# Minibinder variants against a SAF domain-containing protein

The target is a SAF domain-containing protein from Actinomycetota, possibly a single domain of it.

Target sequence: MAAVMAVALTGRLGQSEHTSSAQTATARVTLDRPSTLRGGLMWPARVTIRARTQIVEPQVVLGAGYVRGMQLNTIEPAPADEATRGRSLALTYATLEPGDELTVYLQLQVNPDTLGRQDLSVVLEPGGDDPPASVRLPASATVLP

Starting binder, 84 residues: DEEEEDLEFFIDFYSGRVKNLYRLVRQTGFRNPNYEREAKAMLRELKKLRKKAPDPRTRERIDELIRMLQRLIRAIERERRRRQ

Predicted starting complex, target first:
């Protein structure tokens, strides 16, 4: 069973940034984003995947809070493919070899009338035949008035 | 039904993404080569969503987004060639 470790870090120079991570034998997944959000706020998120084993065509699955009540303005690097799944968005990237690191930069904007809890979870789903288990990084933020 | 609600949800989502990408390209030109790749990924998914449209009006809303992306991709390609 994969163990999930979350580590919260304060951003640079007293910013209200939050860093958390989850790690399994397959990979370490790290999310950097603001601790709190407000309506209309433009904000960055950074998802970092450090491969510990080969990860065939990884999918980065963004929780519903990146989509509902939110504008996802840019994704860098652009995924090779994307797919909607329920209320989540799956981004497919090129195969990672052990030791490779993929950083996905997201630029988002909170809709003006969004309030309350947003599911900002990130799930790494390895692809290929007989893939290893997903690496799940639970995360949420509250949108304040 | 929930599947139709999810489709409406993503049509609205992609409408915002397409409009924003247009704004970014106009403001920055070719500074980020990522824009063409992003547009193409969205275009492929919108074509898949189109197949799930339950009626002609919903299909037309998706077709409008598809046409916008196709025009954007062509504009990006044309500008890249001019700068070479």
């Amino acid at each position: 069973m994969a163990a999930v470790m979350a580590v919260a870090l304060t951003g640079r120079l007293g910013q209200s940034e939050h860093t958390s991570s989850a790690q399994t034998a397959t990979a370490r997944v790290t999310l950097d984003r603001p601790s709190t959000l407000r309506g209309g706020l433009m904000w960055p998120a950074r998802v970092t995947i450090r491969a510990r084993t080969q990860i065939v065509e990884p999918q980065v699955v963004l929780g519903a809070g990146y989509v509902r009540g939110m504008q996802l303005n840019t994704i860098e690097p652009a995924p090779a493919d994307e797919a909607t799944r329920g209320r989540s968005l799956a981004l497919t990237y090129a195969t990672l070899e052990p030791g490779d690191e993929l950083t996905v930069y997201l630029q988002l904007q909170v809709n003006p009338d969004t309030l309350g809890r947003q599911d900002l979870s990130v799930v790494l789903e390895p692809g290929g035949d007989d893939p290893p288990a997903s690496v799940r990084l639970p995360a949420s933020a509250t949108v304040l008035p | 039904d929930e599947e139709e609600e999810d489709l409406e949800f993503f049509i609205d989502f992609y409408s915002g993404r397409v409009k924003n990408l247009y704004r970014l390209v106009r403001q920055t030109g070719f500074r980020n080569p990522n824009y063409e790749r992003e547009a193409k990924a969205m275009l492929r998914e919108l074509k898949k969503l189109r197949k799930k449209a339950p009626d002609p009006r919903t299909r037309e809303r998706i077709d409008e987004l598809i046409r916008m992306l196709q025009r954007l991709i062509r504009a990006i390609e044309r500008e890249r060639r001019r700068r070479q």

All structures and binding outcomes here are computed predictions, and none comes from an experiment.

## Alanine 41 to methionine, arginine 44 to alanine

Both substitutions fall in the binder's second helix. Ala41 rests against the target's Glu82, while Arg44 forms a salt bridge with target Asp81 and a hydrogen bond to the backbone of Ala80.

The variant underperforms in silico and is dropped. Met41 reaches target Pro79 and Asp81, but Ala44 makes no lasting contact. The added nonpolar surface probably cannot replace arginine's polar bonds, though crowding by methionine may also contribute.

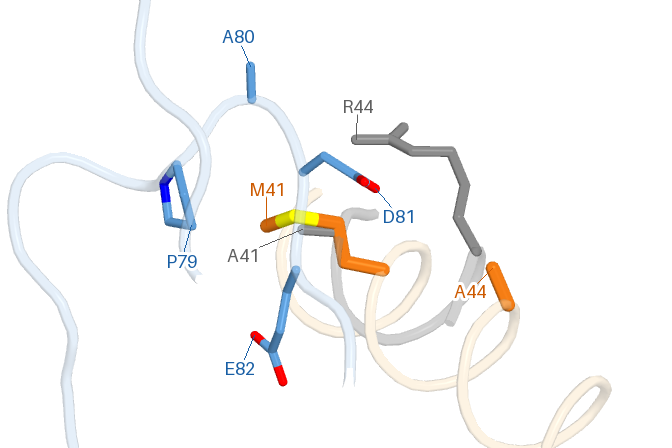
Alanine 41 to methionine and arginine 44 to alanine near target Pro79 to Glu82, with old side chains gray, new ones orange and target residues blue. In every panel, a dashed line is a polar contact in that particular model; some don't hold up in repeat predictions, and the text doesn't count them.

## Phenylalanine 13 to methionine, lysine 52 to arginine

Phe13, in the binder's first helix, sits against the target's hydrophobic Val67, Leu72 and Leu89. Lys52, in the second, has no regular partner on the target.

By the score, this variant is superior, and it becomes the parent sequence. Met13 keeps all three hydrophobic contacts and adds a backbone hydrogen bond to target Gln71, while Arg52 grazes target Thr84. Binder Glu5 gains a salt bridge to target Arg68, and binder Leu49 meets target Thr84. Flexible methionine may let the helix settle more closely, but neither substitution is tested alone.

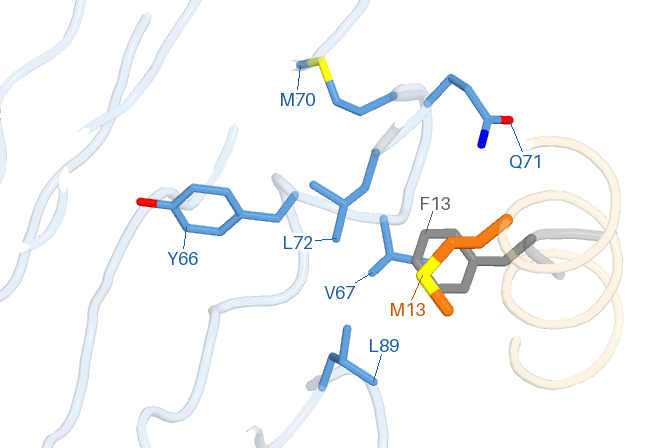
Phenylalanine 13 to methionine, with target Val67, Gln71, Leu72 and Leu89.

## Tyrosine 14 to glutamate, alanine 41 to glycine

The binder's Tyr14 lies against target Glu82 and hydrogen-bonds to it. In the current parent sequence, Ala41 touches target Asp81.

The pair underperforms by a wide margin in silico and is discarded. The binder docks differently, with neither new residue holding the target. Glutamate would likely be repelled by target Glu82, and glycine may loosen the second helix.

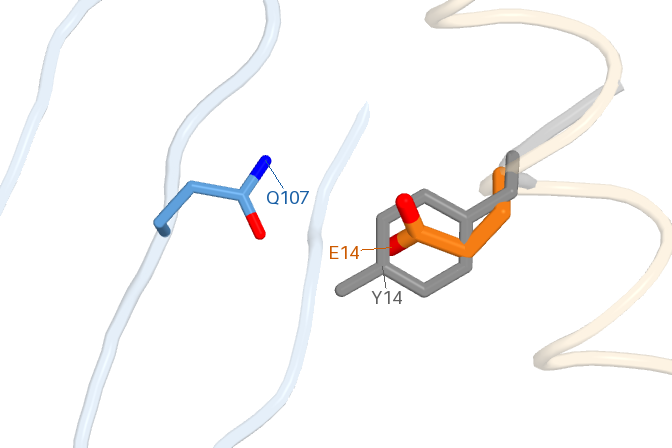
Tyrosine 14 to glutamate in superimposed designs, with target Gln107.

## Aspartate 6 to asparagine, arginine 17 to valine

These substitutions neutralize two charges on the binder's first helix. Asp6 pairs with target Arg87, and Arg17 pairs with target Glu82 while lying along Asn73 and Ile75.

The result is far inferior by the score, so the parent sequence stays. The model cannot place the binder reliably. Removing two salt bridges at once is a plausible cause.

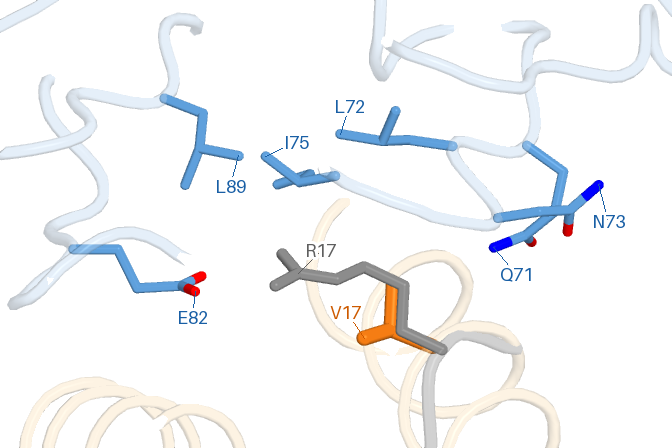
Arginine 17 to valine in superimposed designs, with target Asn73, Ile75 and Glu82.

## Phenylalanine 9 to tyrosine, leucine 49 to lysine

Phe9, on the binder's first helix, leans on target Arg68. Leu49, on the second, contacts target Thr84.

In silico, the variant underperforms severely and is set aside. No dependable binding arrangement emerges. Both substitutions add polarity to nonpolar contacts, and the charged lysine could also disturb packing between the binder's helices.

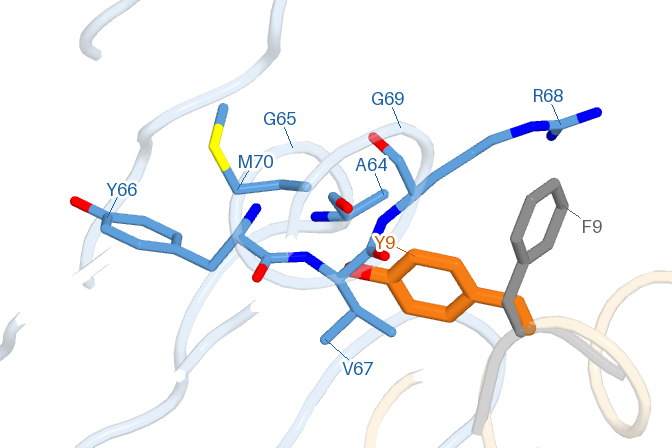
Phenylalanine 9 to tyrosine in superimposed designs, with target Val67 and Arg68.

## Aspartate 6 to glutamine, phenylalanine 10 to glutamine

Binder Asp6 forms its salt bridge with target Arg87. One helical turn along, Phe10 spreads across target Val67, Thr84, Gly86, Arg87 and Ser88.

The double glutamine variant is much inferior by the score and is not kept. Gln6 hydrogen-bonds to the backbone of target Gly86, and Gln10 to target Thr84, while binder Met13 loses target Leu72. The new bonds appear to be poor compensation for a charge pair and a broad aromatic contact.

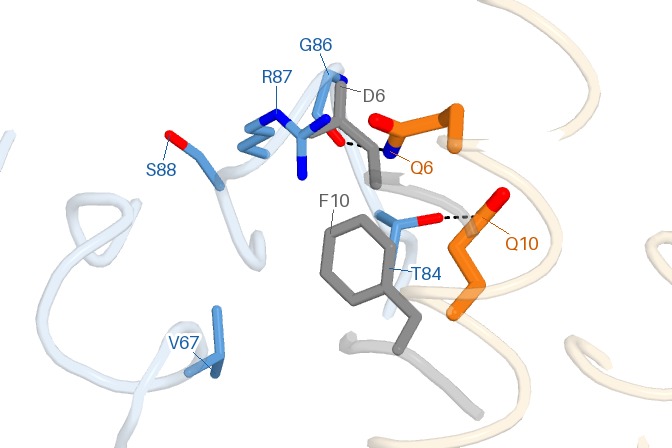
Aspartate 6 and phenylalanine 10 to glutamine, with target Val67, Thr84, Gly86 and Arg87.

## Glutamate 5 to arginine, tyrosine 14 to aspartate

Near the start of the binder's first helix, Glu5 pairs with target Arg68. Tyr14 supplies its ring and hydroxyl to target Glu82.

This combination underperforms heavily in silico, leaving the parent sequence in place. The binder takes up another position, where neither new side chain engages the target. In the earlier arrangement, each would face a like charge, which probably explains the move.

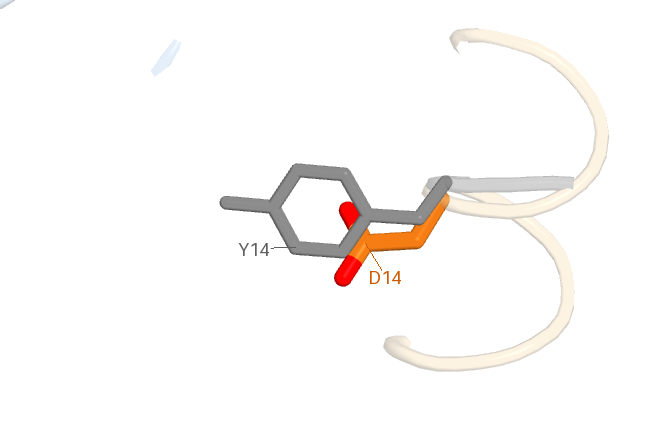
Tyrosine 14 to aspartate in superimposed designs.

## Arginine 17 to glutamine, glutamate 38 to lysine

Binder Arg17 spans target Asn73 and Ile75 and pairs with Glu82. Glu38, on the binder's second helix, only brushes target Ala78.

The score marks the variant as far inferior, and it is dropped. Its placement on the target is uncertain. Glutamine can hydrogen-bond but cannot form the salt bridge, a likely cost, although the charge reversal at 38 may matter too.

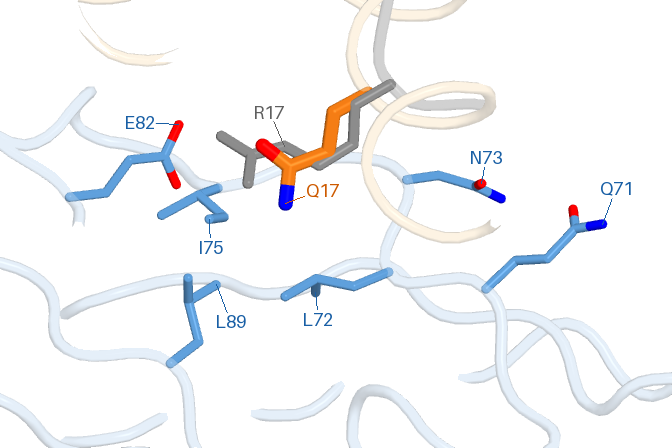
Arginine 17 to glutamine, with target Asn73, Ile75 and Glu82.

## Tyrosine 14 to valine, arginine 44 to methionine

Both original binder residues serve the target's acidic strand, with Tyr14 bonding to Glu82 and Arg44 to Asp81 and the Ala80 backbone.

The variant greatly underperforms in silico and goes no further. The model finds no convincing complex. Neither replacement side chain can donate a hydrogen bond, so the target's carboxylates presumably lose partners on both helices.

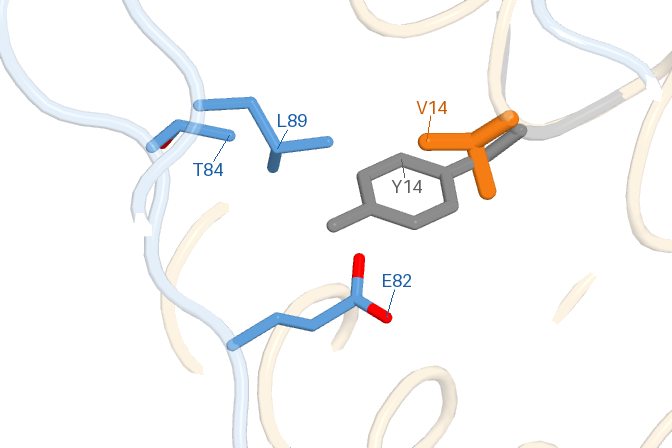
Tyrosine 14 to valine in superimposed designs, with target Glu82, Thr84 and Leu89.

## Phenylalanine 9 to leucine, glutamate 45 to lysine

Binder Phe9 touches target Arg68. Glu45, on the second helix, lies against target Ala83 and Thr84, hydrogen-bonding to both the backbone and side chain of the threonine.

Far inferior by the score, this variant is also discarded. The binder shifts, bringing Leu9 to target Val67 and Lys45 to the backbone of target Glu82, while binder Phe10 leaves target Val67 and Arg87. Lysine cannot accept hydrogen bonds as glutamate does, so the shift may stem from losing the hold on Thr84.

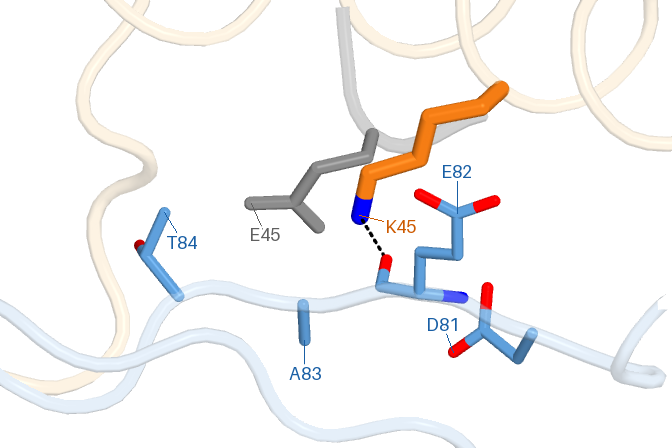
Glutamate 45 to lysine, with target Asp81 to Thr84.

## Aspartate 12 to alanine, alanine 41 to leucine

Asp12, on the binder's first helix, is in marginal contact with target Gln71. Ala41 sits against target Asp81.

The variant underperforms in silico, and the parent sequence stands. Ala12 remains marginal, while Leu41 contacts target Pro79 and Asp81. Binder Arg44 trades its backbone bond from target Ala80 to Glu82, and binder Glu45 no longer lies snugly against target Thr84. The larger residue at 41 may be displacing its neighbors.

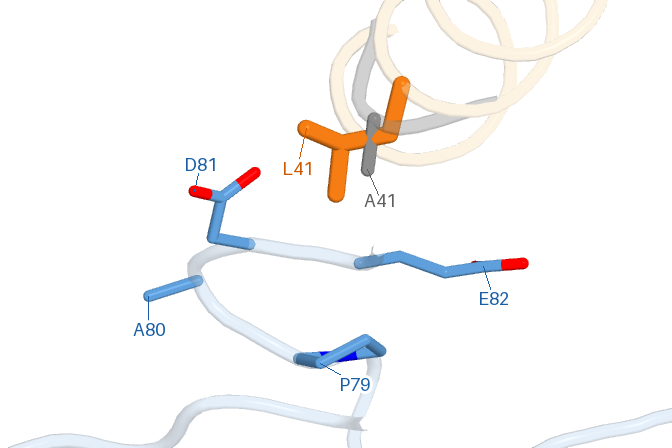
Alanine 41 to leucine, with target Pro79 to Glu82.

## Asparagine 34 to glutamate, arginine 37 to valine

These positions lie early in the binder's second helix, facing a target loop. Asn34 skims target Glu76 and Ala78, while Arg37 hydrogen-bonds to the backbone of target Ala78 and touches Ala80.

This variant outperforms in silico and takes over as the parent sequence. Glu34 rests on target Pro77 and now makes the bond to the Ala78 backbone, while Val37 lightly meets target Ala78, Pro79 and Ala80. A compact nonpolar residue beside a backbone-binding one may suit this proline- and alanine-rich stretch, though their separate contributions are unknown.

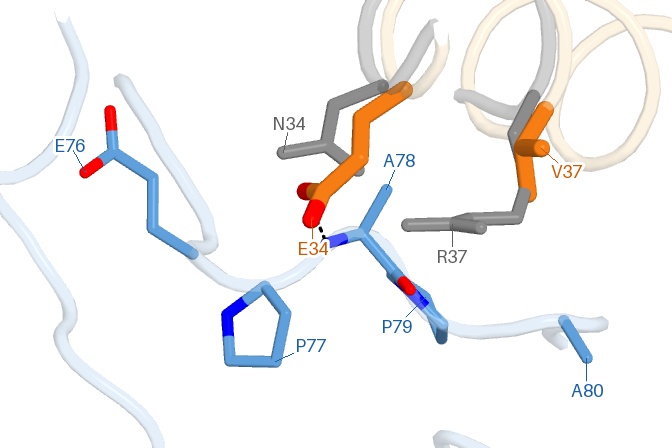
Asparagine 34 to glutamate and arginine 37 to valine, with target Glu76 to Ala80.

## Phenylalanine 9 to valine, lysine 48 to arginine

Binder Phe9 still leans on target Arg68. Lys48, in the second helix, makes no persistent target contact.

The score shows essentially no change, so neither substitution is adopted. Val9 touches target Val67 and Arg68, and Arg48 bonds to the backbone of target Glu82. Losses elsewhere, including binder Glu34's contact with target Pro77, may offset these gains.

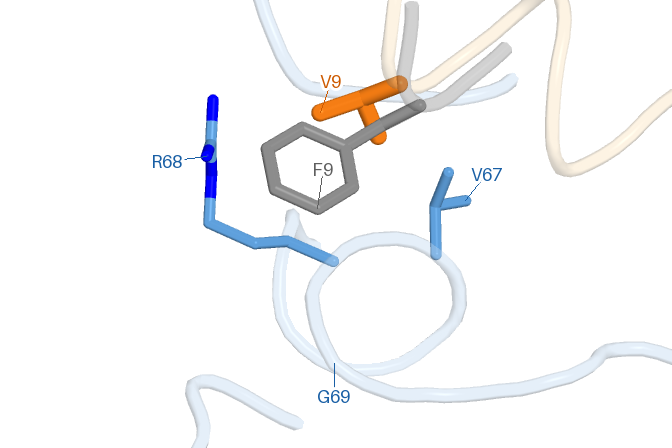
Phenylalanine 9 to valine, with target Val67, Arg68 and Gly69.

## Phenylalanine 10 to leucine, arginine 17 to glutamate

Binder Phe10 covers target Val67, Thr84, Arg87 and Ser88. Arg17 runs along target Leu72, Asn73 and Ile75 and pairs with Glu82.

In silico, the variant underperforms drastically and is rejected. No trustworthy docking is found. Glutamate at 17 would turn attraction to target Glu82 into repulsion, and leucine offers less surface than phenylalanine.

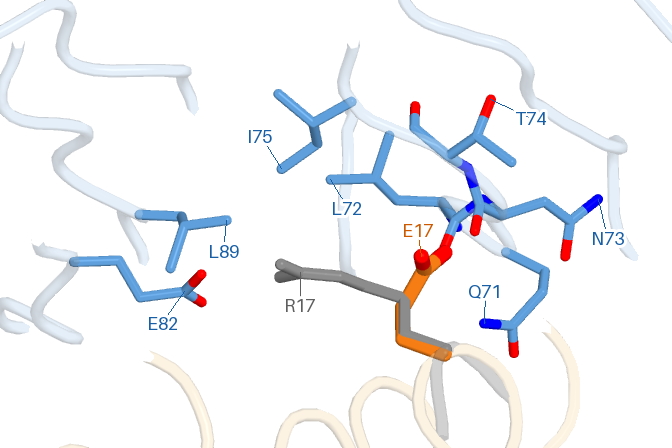
Arginine 17 to glutamate in superimposed designs, with target Leu72, Asn73, Ile75 and Glu82.

## Glycine 16 to asparagine, proline 54 to lysine

Gly16, in the binder's first helix, just reaches target Gln71. Pro54 sits in a binder loop, without a target partner.

The variant is level with the parent sequence by the score and is not carried forward. Asn16 skims target Gln71, Leu72 and Asn73, Lys54 stays unengaged, and binder Arg52 gains a hydrogen bond to target Thr84. These contacts seem too peripheral to matter.

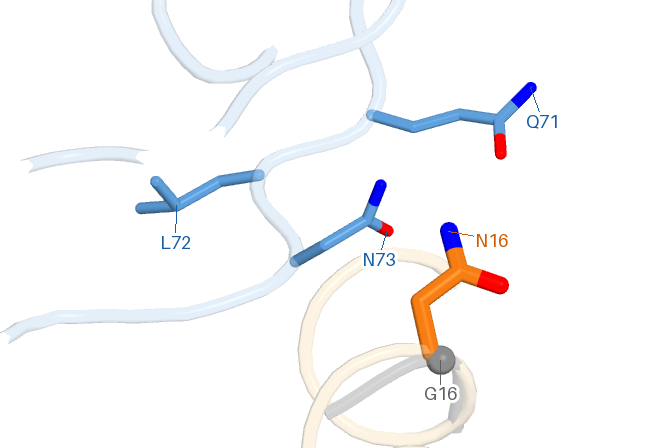
Glycine 16 to asparagine, with target Gln71, Leu72 and Asn73.

## Glycine 16 to asparagine, arginine 78 to glutamate

The substitution at Gly16, beside target Gln71, now comes with a charge reversal in the binder's third helix, where Arg78 does not engage the target.

Performance in silico is about the same, and the parent sequence is retained. Asn16 makes the same faint contacts and binder Glu78 makes none, suggesting that this charge has little bearing on the interface.

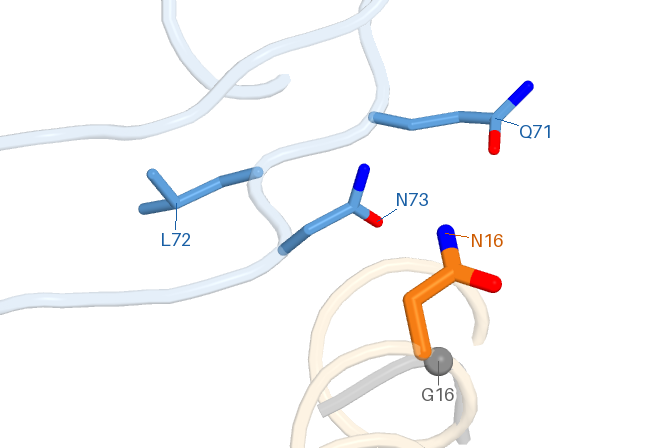
Glycine 16 to asparagine, beside target Gln71 to Asn73.

## Glycine 16 to glutamine, alanine 41 to histidine

Two small binder residues are enlarged, Gly16 near target Gln71 and Ala41 against target Asp81.

By the score, the variant is greatly inferior, and it is dropped. Gln16 meets target Asn73, and His41 touches target Pro79, Asp81 and Glu82, hydrogen-bonding to Glu82 and the Pro79 backbone. However, binder Met13 loses target Val67, and binder Arg17 loses target Leu72. The extra bulk may pry established contacts apart, consistent with the other enlargements at 41, though Gln16 could share responsibility.

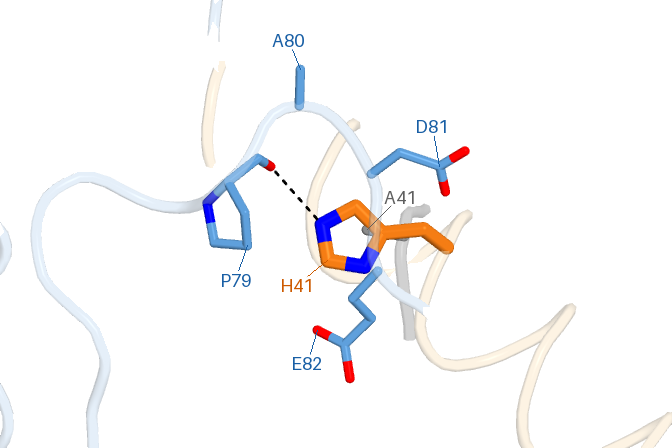
Alanine 41 to histidine, with target Pro79 to Glu82.

## Phenylalanine 9 to valine, glycine 16 to asparagine

This variant combines two substitutions on the binder's first helix, where Phe9 contacts target Arg68 and Gly16 grazes target Gln71.

It ties with the parent sequence in silico and is not adopted. Val9 again touches target Val67 and Arg68, and Asn16 remains at the margin. An aromatic ring at 9 appears dispensable.

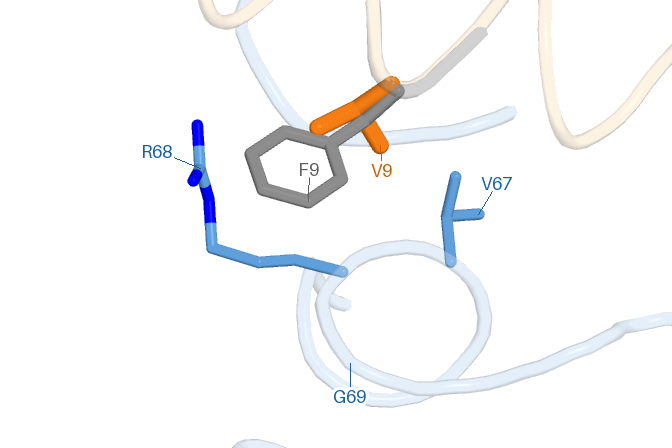
Phenylalanine 9 to valine, beside target Val67 to Gly69.

## Aspartate 6 to glutamate, phenylalanine 9 to valine

In the parent sequence, binder Asp6 forms a salt bridge with target Arg68 and lies against Arg87. Phe9 also contacts target Arg68.

The score barely moves, and the parent sequence remains. Glu6 keeps the contact with target Arg87 but not the salt bridge, while Val9 touches target Val67 and Arg68. A negative charge near these arginines may be enough, even without that particular pairing.

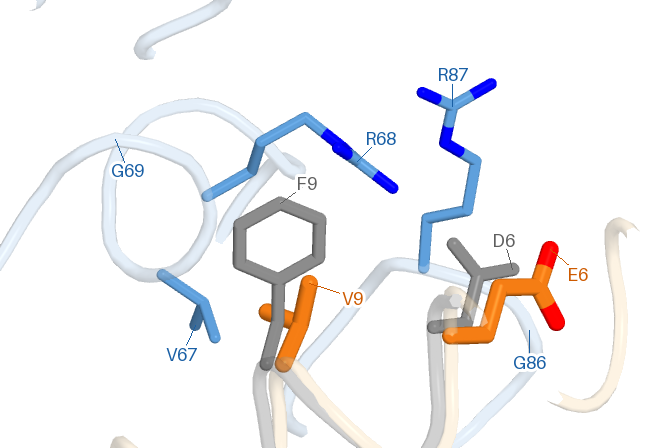
Aspartate 6 to glutamate and phenylalanine 9 to valine, with target Val67, Arg68 and Arg87.

## Final design

The best design carries phenylalanine 13 to methionine, lysine 52 to arginine, asparagine 34 to glutamate and arginine 37 to valine. It far outperforms the starting binder in silico, and its interface is predicted with confidence.

Final sequence: DEEEEDLEFFIDMYSGRVKNLYRLVRQTGFRNPEYEVEAKAMLRELKKLRKRAPDPRTRERIDELIRMLQRLIRAIERERRRRQ

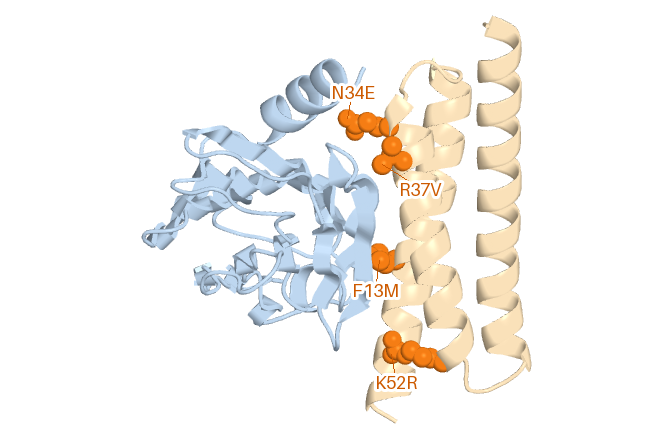
The whole final complex, with the target pale blue, the binder pale orange and side chains that differ from the start as orange spheres.

## What the predictions favor

Because substitutions come in pairs, preferences at single positions are inferences. On the binder's first helix, the predictions favor acidic residues at 5 and 6 near target Arg68 and Arg87, a broad aromatic ring at 10, and methionine at 13 against target Val67, Leu72 and Leu89. Tyr14 and Arg17 give target Glu82 a hydrogen-bond donor and a positive charge, and every variant replacing either fares far worse.

On the second helix, they favor Glu34 and Val37 along the target's Pro77 to Ala80, alanine at 41, Arg44 facing target Asp81, and Glu45 and Leu49 at target Thr84. The binder tolerates valine at 9 and asparagine at 16, with no predicted gain.

The changes to avoid are those that put like charges together, strip polar partners from the target's acidic strand, make position 10 polar or add bulk at 41. New contacts do not raise predicted binding when they displace the ones that carry the interface.